# Side-chain replacements in a minibinder against HypA

A histidine lay at the heart of the site on the hydrogenase maturation factor HypA from Pseudomonadota, touched by a helix, a loop and a strand of a 91-residue minibinder. The site comprised the target helix bearing this histidine and a neighbouring target strand, which paired with the binder's backbone.

Target sequence: MHELTIASSLIELASDHASRNGRGRVTGMHVRLGVMCGIARSLYFCFGPATRGTRCEGAKLHIEEVPLTIFCEHCAEARSPLSLSNLRCPDCGRPSRKVLSGREMELTHIELEDEPPQPAAQARQTLQ

Starting binder sequence: QRQQQQQMLRRLRRELRRLQRQARRQNTPRVQRQINMAQLAIRVNERLLRQGEFNMYVSYDPEVNREEEEETERGRRRRRLPFTYTIHMPQ

Modelled complex:
């Protein structure tokens, strides 16, 4: 299932960054997702469960959907096709394979919140 | 494909070695951030390979913006860590 693998990879990246920057919790993850990916709803649904047991547990997923744009070589301009299934310049009608945006799947930043010192923070150790 | 994933791993490992050499000559916060990003991308790709997830691989963008900090009402520091990792699932 692609969305679970995507979520797990995003969470691993975020968790590892958090661990390299102290003991903070990940409170937010920001993803740019091109409209051609078509997985935003599925990613929202599987994200929460996928974070359990990680530094990302309880984090909010923020998805920025990125619209489809192409470069029309005939017009020499960026254009917004009328549909996701029609990669043609809406002005001249010529097809374009040069997609400028709409295929992104990027983890762009995370939000960390450092925990105040807590004497009861002896979490169960699973390693070793 | 498994070949694309392994090609990305080879590219990332080569880039990491280059960055580590650069750091020995002159280590800067920018170079260190790029080393960290390369190491994490490699780790994720290695896990995907071990798990048999061959249709997917991860790259990073070496351009990293500065960290932003805010304090919460409870004295915690909230930070935004900008970075870009791209997940590739080509058809």

All structures and binding effects described here came from computation, and none was measured. Each design was made from the running best, which was initially the starting binder.

Design 1. Binder glutamate 53, a loop residue resting against target Thr5, was changed to methionine. Taken alone, this replacement gave a variant predicted to bind about as tightly as the running best. Methionine also lay against Thr5, suggesting that this contact did not need a charge. The replacement was not kept.

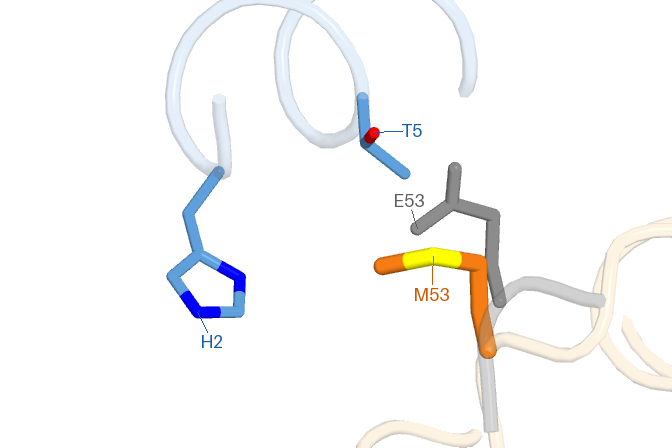
Binder glutamate 53 to methionine, with the old side chain in gray, the new one in orange, and target His2 and Thr5 in blue. In every panel, a dashed line is a polar contact in that particular model; some don't hold up in repeat predictions, and the text doesn't count them.

Design 2. Binder glutamate 53 to methionine was combined with tyrosine 85 to leucine. In strand 4, the tyrosine had touched target Leu13 and hydrogen-bonded to His17, while its backbone paired with Leu107. After both replacements, the predicted affinity was far lower. Leucine retained only the Leu13 contact, and the methionine moved from target Thr5 to His2. Since the methionine alone had made little difference, loss of the aromatic ring was the likelier cause. The starting binder remained the running best.

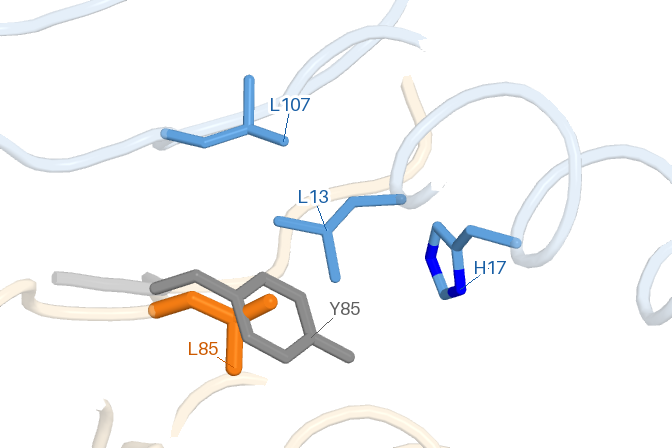
Binder tyrosine 85 to leucine, beside target Leu13, His17 and Leu107.

Design 3. Binder glutamine 39, which hydrogen-bonded from helix 2 to target Arg20, was changed to glutamate. In the model, this variant seemed to bind more strongly than the running best. Glutamate lay against Arg20 and formed a salt bridge, probably benefiting from a complementary charge on a side chain of the same reach. This design became the running best.

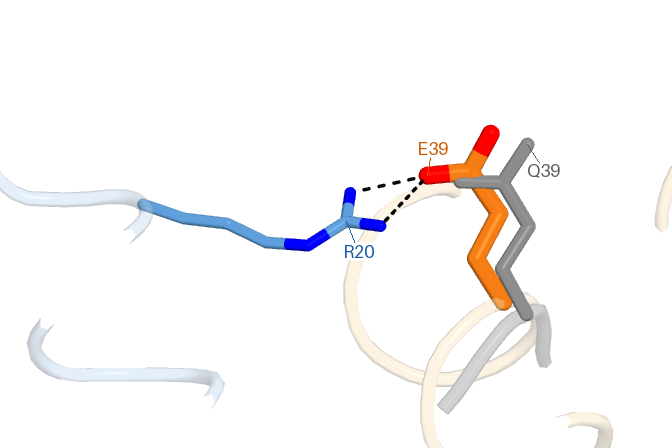
Binder glutamine 39 to glutamate, beside target Arg20.

Design 4. Binder phenylalanine 83 was changed to tryptophan. This loop residue had spanned the target's helix and strand, touching His17, Leu107, His109 and Ile110. On its own, the replacement was predicted to weaken binding greatly. Tryptophan preserved a backbone hydrogen bond to target Thr108 but lost Leu107 and His109, so the larger ring probably fitted this space poorly. Phenylalanine was retained.

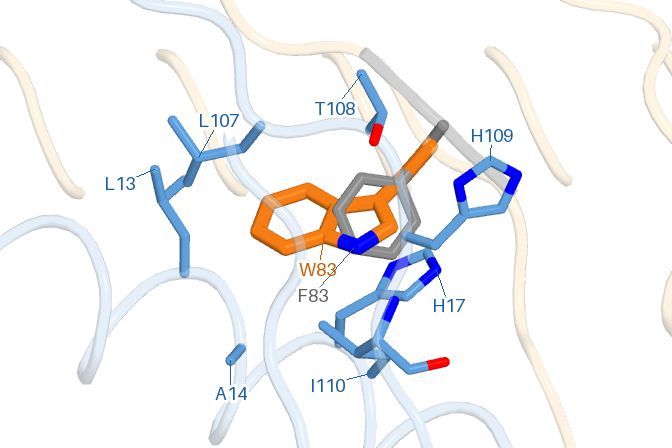
Binder phenylalanine 83 to tryptophan, among target residues including His17, Leu107, His109 and Ile110.

Design 5. Binder arginine 76, in strand 3 and salt-bridged to target Glu113, was changed to histidine. After this replacement, the computed affinity was about the same. Histidine gave up the salt bridge but touched target Glu113, Glu115 and Pro116, and this broader packing may have offset the loss. The running best was unchanged.

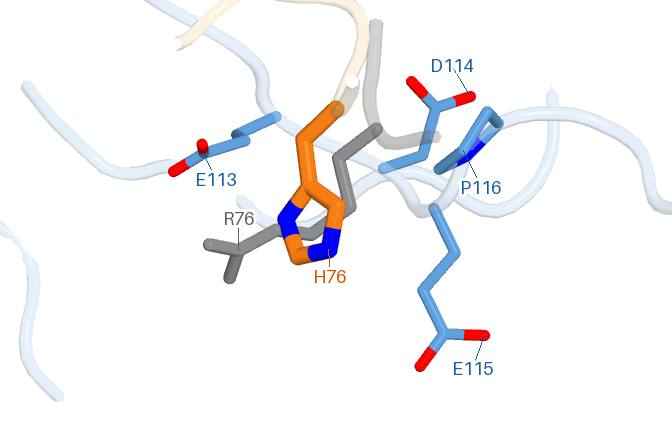
Binder arginine 76 to histidine, near target Glu113, Asp114, Glu115 and Pro116.

Design 6. Binder glutamate 39 to leucine was paired with arginine 77 to methionine. The glutamate had bridged to target Arg20, and the arginine, in strand 3, had touched target Asp114 and bonded to its backbone. The variant appeared in the model to bind less strongly than the running best. Leucine made no lasting contact, and methionine only grazed the end of the target strand. Either loss could have been responsible, and neither replacement was kept.

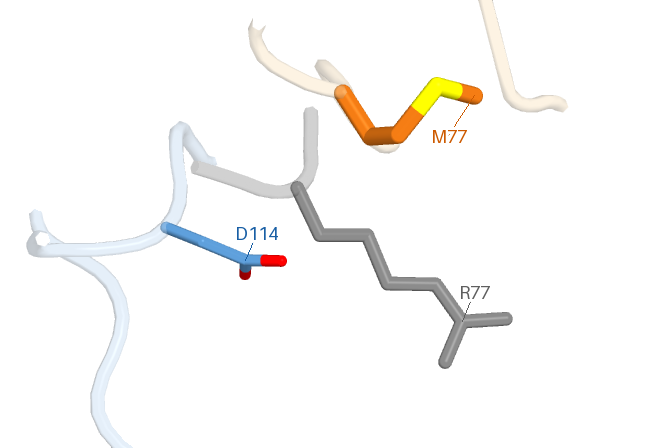
Binder arginine 77 to methionine, near target Asp114.

Design 7. Binder arginine 47, which formed a salt bridge from helix 2 to target Glu12, was changed to tyrosine. With this replacement alone, the binder was expected to hold the target far less tightly. Tyrosine touched target Ser8 instead. The neutral ring could not supply the charge pair with Glu12, which probably outweighed new polar contacts elsewhere. Arginine stayed.

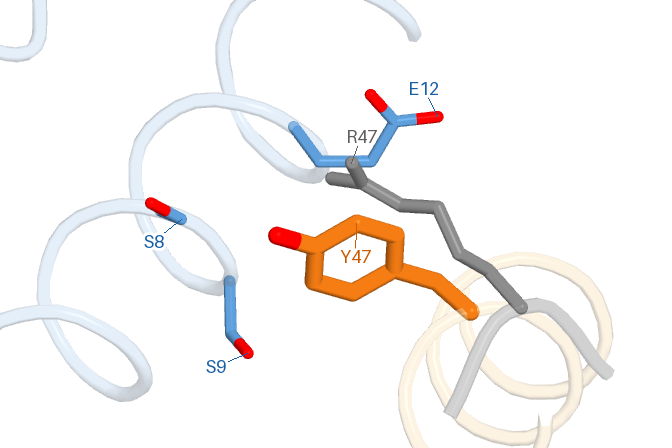
Binder arginine 47 to tyrosine, with target Ser8, Ser9 and Glu12.

Design 8. Binder strand 3 received arginine 77 to asparagine and leucine 81 to phenylalanine. The arginine had paired with target Asp114, and the leucine had nestled against target Asn21, Ile110 and Leu112. After these replacements, the predicted affinity was lower. Asparagine found no stable partner, while phenylalanine kept a backbone bond to Ile110 but no longer packed against it. Binder Tyr85 also lost hold of target His17. The bulkier ring may have disturbed its surroundings, but the two effects could not be separated, and both replacements were dropped.

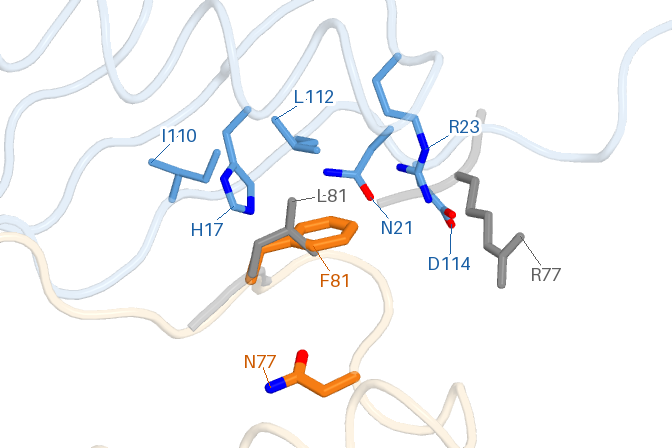
Binder leucine 81 to phenylalanine and arginine 77 to asparagine, with target residues including His17, Asn21, Ile110, Leu112 and Asp114.

Design 9. Binder phenylalanine 83, lodged between target His17 and the target strand, was changed to asparagine. The prediction suggested far weaker binding than for the running best. No reliable bound arrangement emerged, so the new contacts were unknown. Together with the tryptophan result, this implied that the position needed a nonpolar side chain of about phenylalanine's size. The design was set aside.

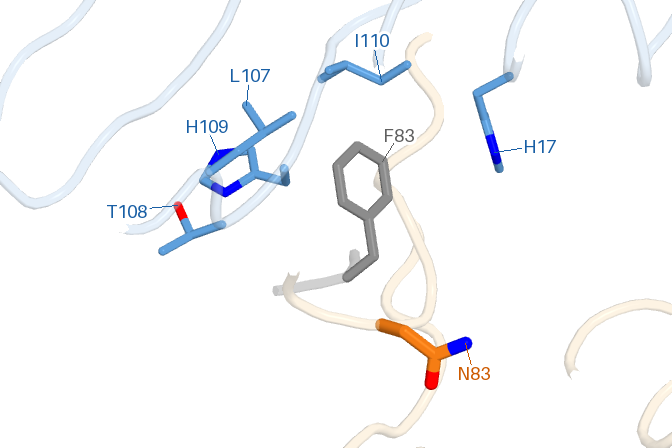
Binder phenylalanine 83 to asparagine, with target His17 and Leu107 through Ile110.

Design 10. Binder methionine 89, a loop residue touching target His2, Ile6 and Met105, was changed to tyrosine. Taken alone, the replacement left modelled binding about as tight as before. Tyrosine kept His2 and Met105 but lost Ile6, while binder Gln91 reached target Arg103. This edge of the interface appeared able to accommodate a ring without benefiting from it, and methionine was retained.

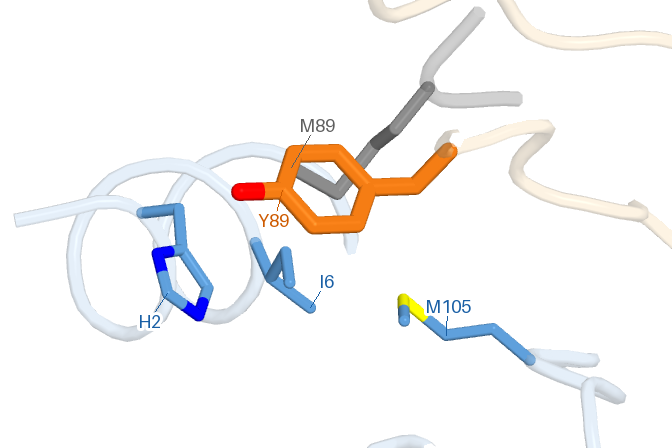
Binder methionine 89 to tyrosine, beside target His2, Ile6 and Met105.

Design 11. Binder glutamate 39 to aspartate was combined with tyrosine 85 to leucine. The glutamate had engaged target Arg20, and the tyrosine target Leu13, His17 and Leu107. After the two replacements, the computed affinity was far lower. The shorter aspartate kept the salt bridge without the packing. Leucine touched Leu13 and bonded to the Leu107 backbone but again lost His17. The resemblance to design 2 pointed to the missing ring, although aspartate may have contributed. Neither replacement was carried forward.

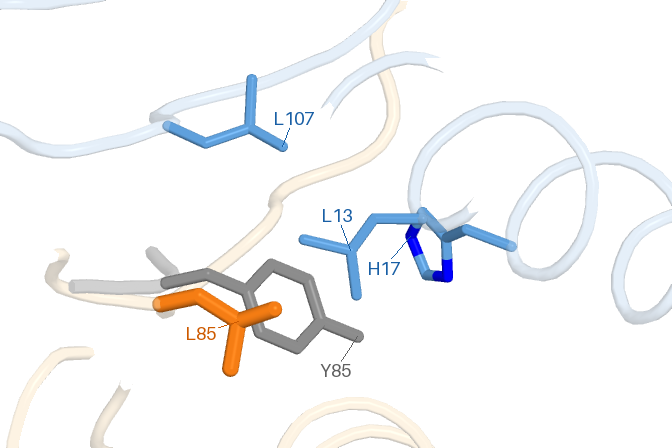
Binder tyrosine 85 to leucine, with target Leu13, His17 and Leu107.

Design 12. Binder leucine 40 to phenylalanine was paired with arginine 76 to isoleucine. From helix 2, the leucine had touched target Asp16, His17 and Arg20, while the arginine had bridged to target Glu113. As modelled, the variant seemed to bind far less strongly. Phenylalanine shifted to target Glu12, Leu13 and Asp16, and isoleucine scarcely reached Glu113. Binder Glu39 lost its salt bridge and binder Val44 its packing, suggesting that the ring crowded the two helices, though its effect was not isolated. The running best stood.

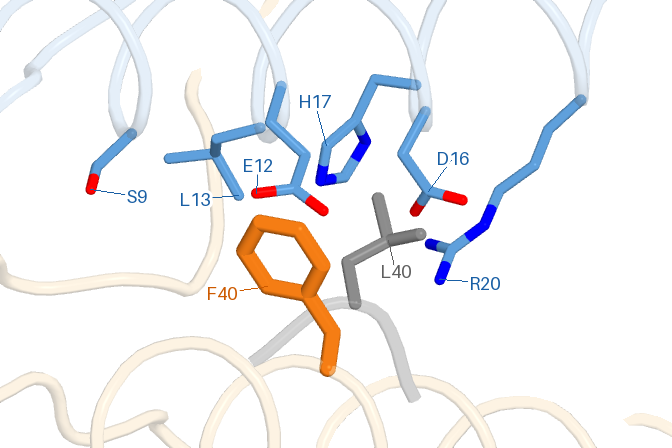
Binder leucine 40 to phenylalanine, facing target Ser9, Glu12, Leu13, Asp16, His17 and Arg20.

Design 13. Binder leucine 40, set against target Asp16, His17 and Arg20, was changed to isoleucine. By itself, this replacement was predicted to tighten binding. Isoleucine kept those neighbours and added target Leu13, which binder Val58 now touched as well. Different branching at the same size probably improved the fit between the helices. This design, carrying Glu39 and Ile40, became the running best.

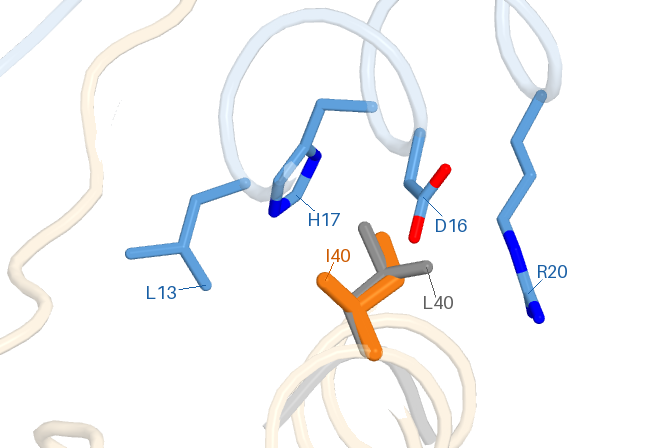
Binder leucine 40 to isoleucine, facing target Leu13, Asp16, His17 and Arg20.

Design 14. Binder leucine 81 to tyrosine was combined with tyrosine 85 to glutamine. The former position had touched target Asn21, Ile110 and Leu112, and the latter target Leu13, His17 and Leu107. After these replacements, the expected affinity was far lower. Most contacts survived, including the hydrogen bond to His17, although packing against Leu107 disappeared, as did polar contacts from binder Arg78 and Arg79. These changes did not readily explain so large a drop. Extra bulk at 81 or the missing ring at 85 may have mattered, and neither replacement was kept.

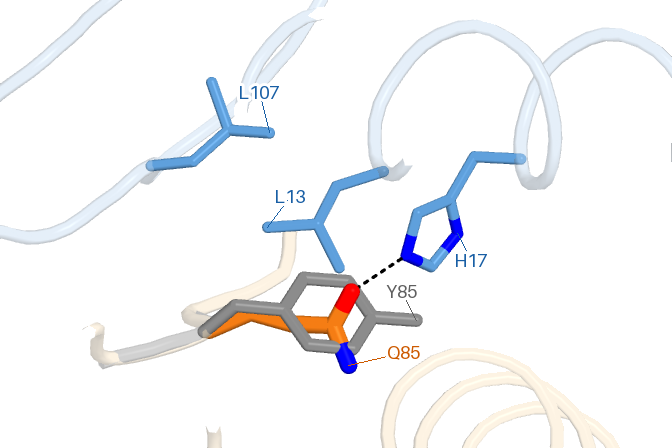
Binder tyrosine 85 to glutamine, beside target Leu13, His17 and Leu107.

Design 15. Binder arginine 80, in strand 3, was changed to proline. It had lain against target His109 and hydrogen-bonded to it. The computed binding appeared weaker than that of the running best. Proline still touched His109 without the hydrogen bond, and binder Arg77 lost its backbone bond to target Asp114. Proline's constrained backbone suits strands poorly and may have distorted the pairing. Arginine was retained.

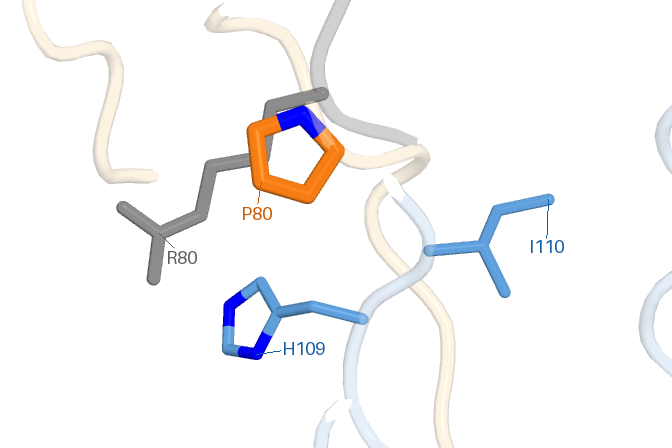
Binder arginine 80 to proline, near target His109 and Ile110.

Design 16. Binder asparagine 36 to aspartate was paired with proline 82 to isoleucine. The asparagine, in helix 2, had hydrogen-bonded to target Arg20, while the proline, in strand 3, had only brushed target Thr108 and His109. Taken together, the replacements were predicted to tighten binding. Aspartate formed a salt bridge with Arg20, and isoleucine settled against His109, although binder Arg80 lost its hydrogen bond there. Better charge pairing, a residue better suited to a strand, or both may have helped. Both were kept.

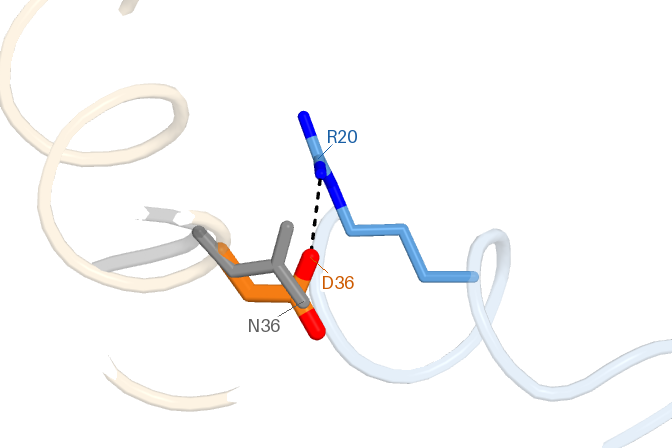
Binder asparagine 36 to aspartate, beside target Arg20.

Design 16 was the best overall. It carried Asp36, Glu39, Ile40 and Ile82, had a confidently modelled interface, and was predicted to bind far more strongly than the starting binder.

Final binder sequence: QRQQQQQMLRRLRRELRRLQRQARRQNTPRVQRQIDMAEIAIRVNERLLRQGEFNMYVSYDPEVNREEEEETERGRRRRRLIFTYTIHMPQ

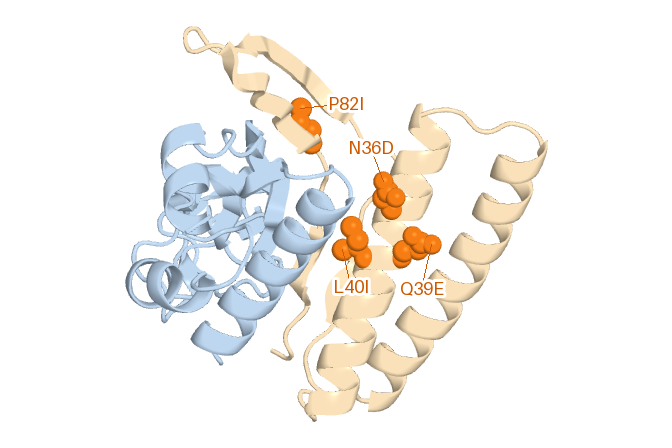
The final complex, with the target in pale blue, the binder in pale orange, and side chains that differ from the start as orange spheres.

Along the target helix, the predictions favored complementary charges: glutamate at binder position 39, possibly joined by aspartate at 36, facing target Arg20, and arginine at binder position 47 facing target Glu12. Binder Arg43 bridged to target Asp16 but was never varied. Among these charges, isoleucine at binder position 40 supplied compact nonpolar packing that reached target Leu13.

Along the target strand, the predictions favored backbone pairing supported by binder Leu81, Phe83 and Tyr85, all gathered around target His17, with isoleucine at binder position 82 a possible aid. Binder positions 53, 76 and 89 tolerated the single replacements tried. The predictions argued against a larger or a small polar residue at binder position 83, tyrosine at 47 and proline at 80. On the less direct evidence of paired replacements, they also argued against removing the binder's ring at 85, replacing its arginine at 77, or introducing rings at 40 and 81.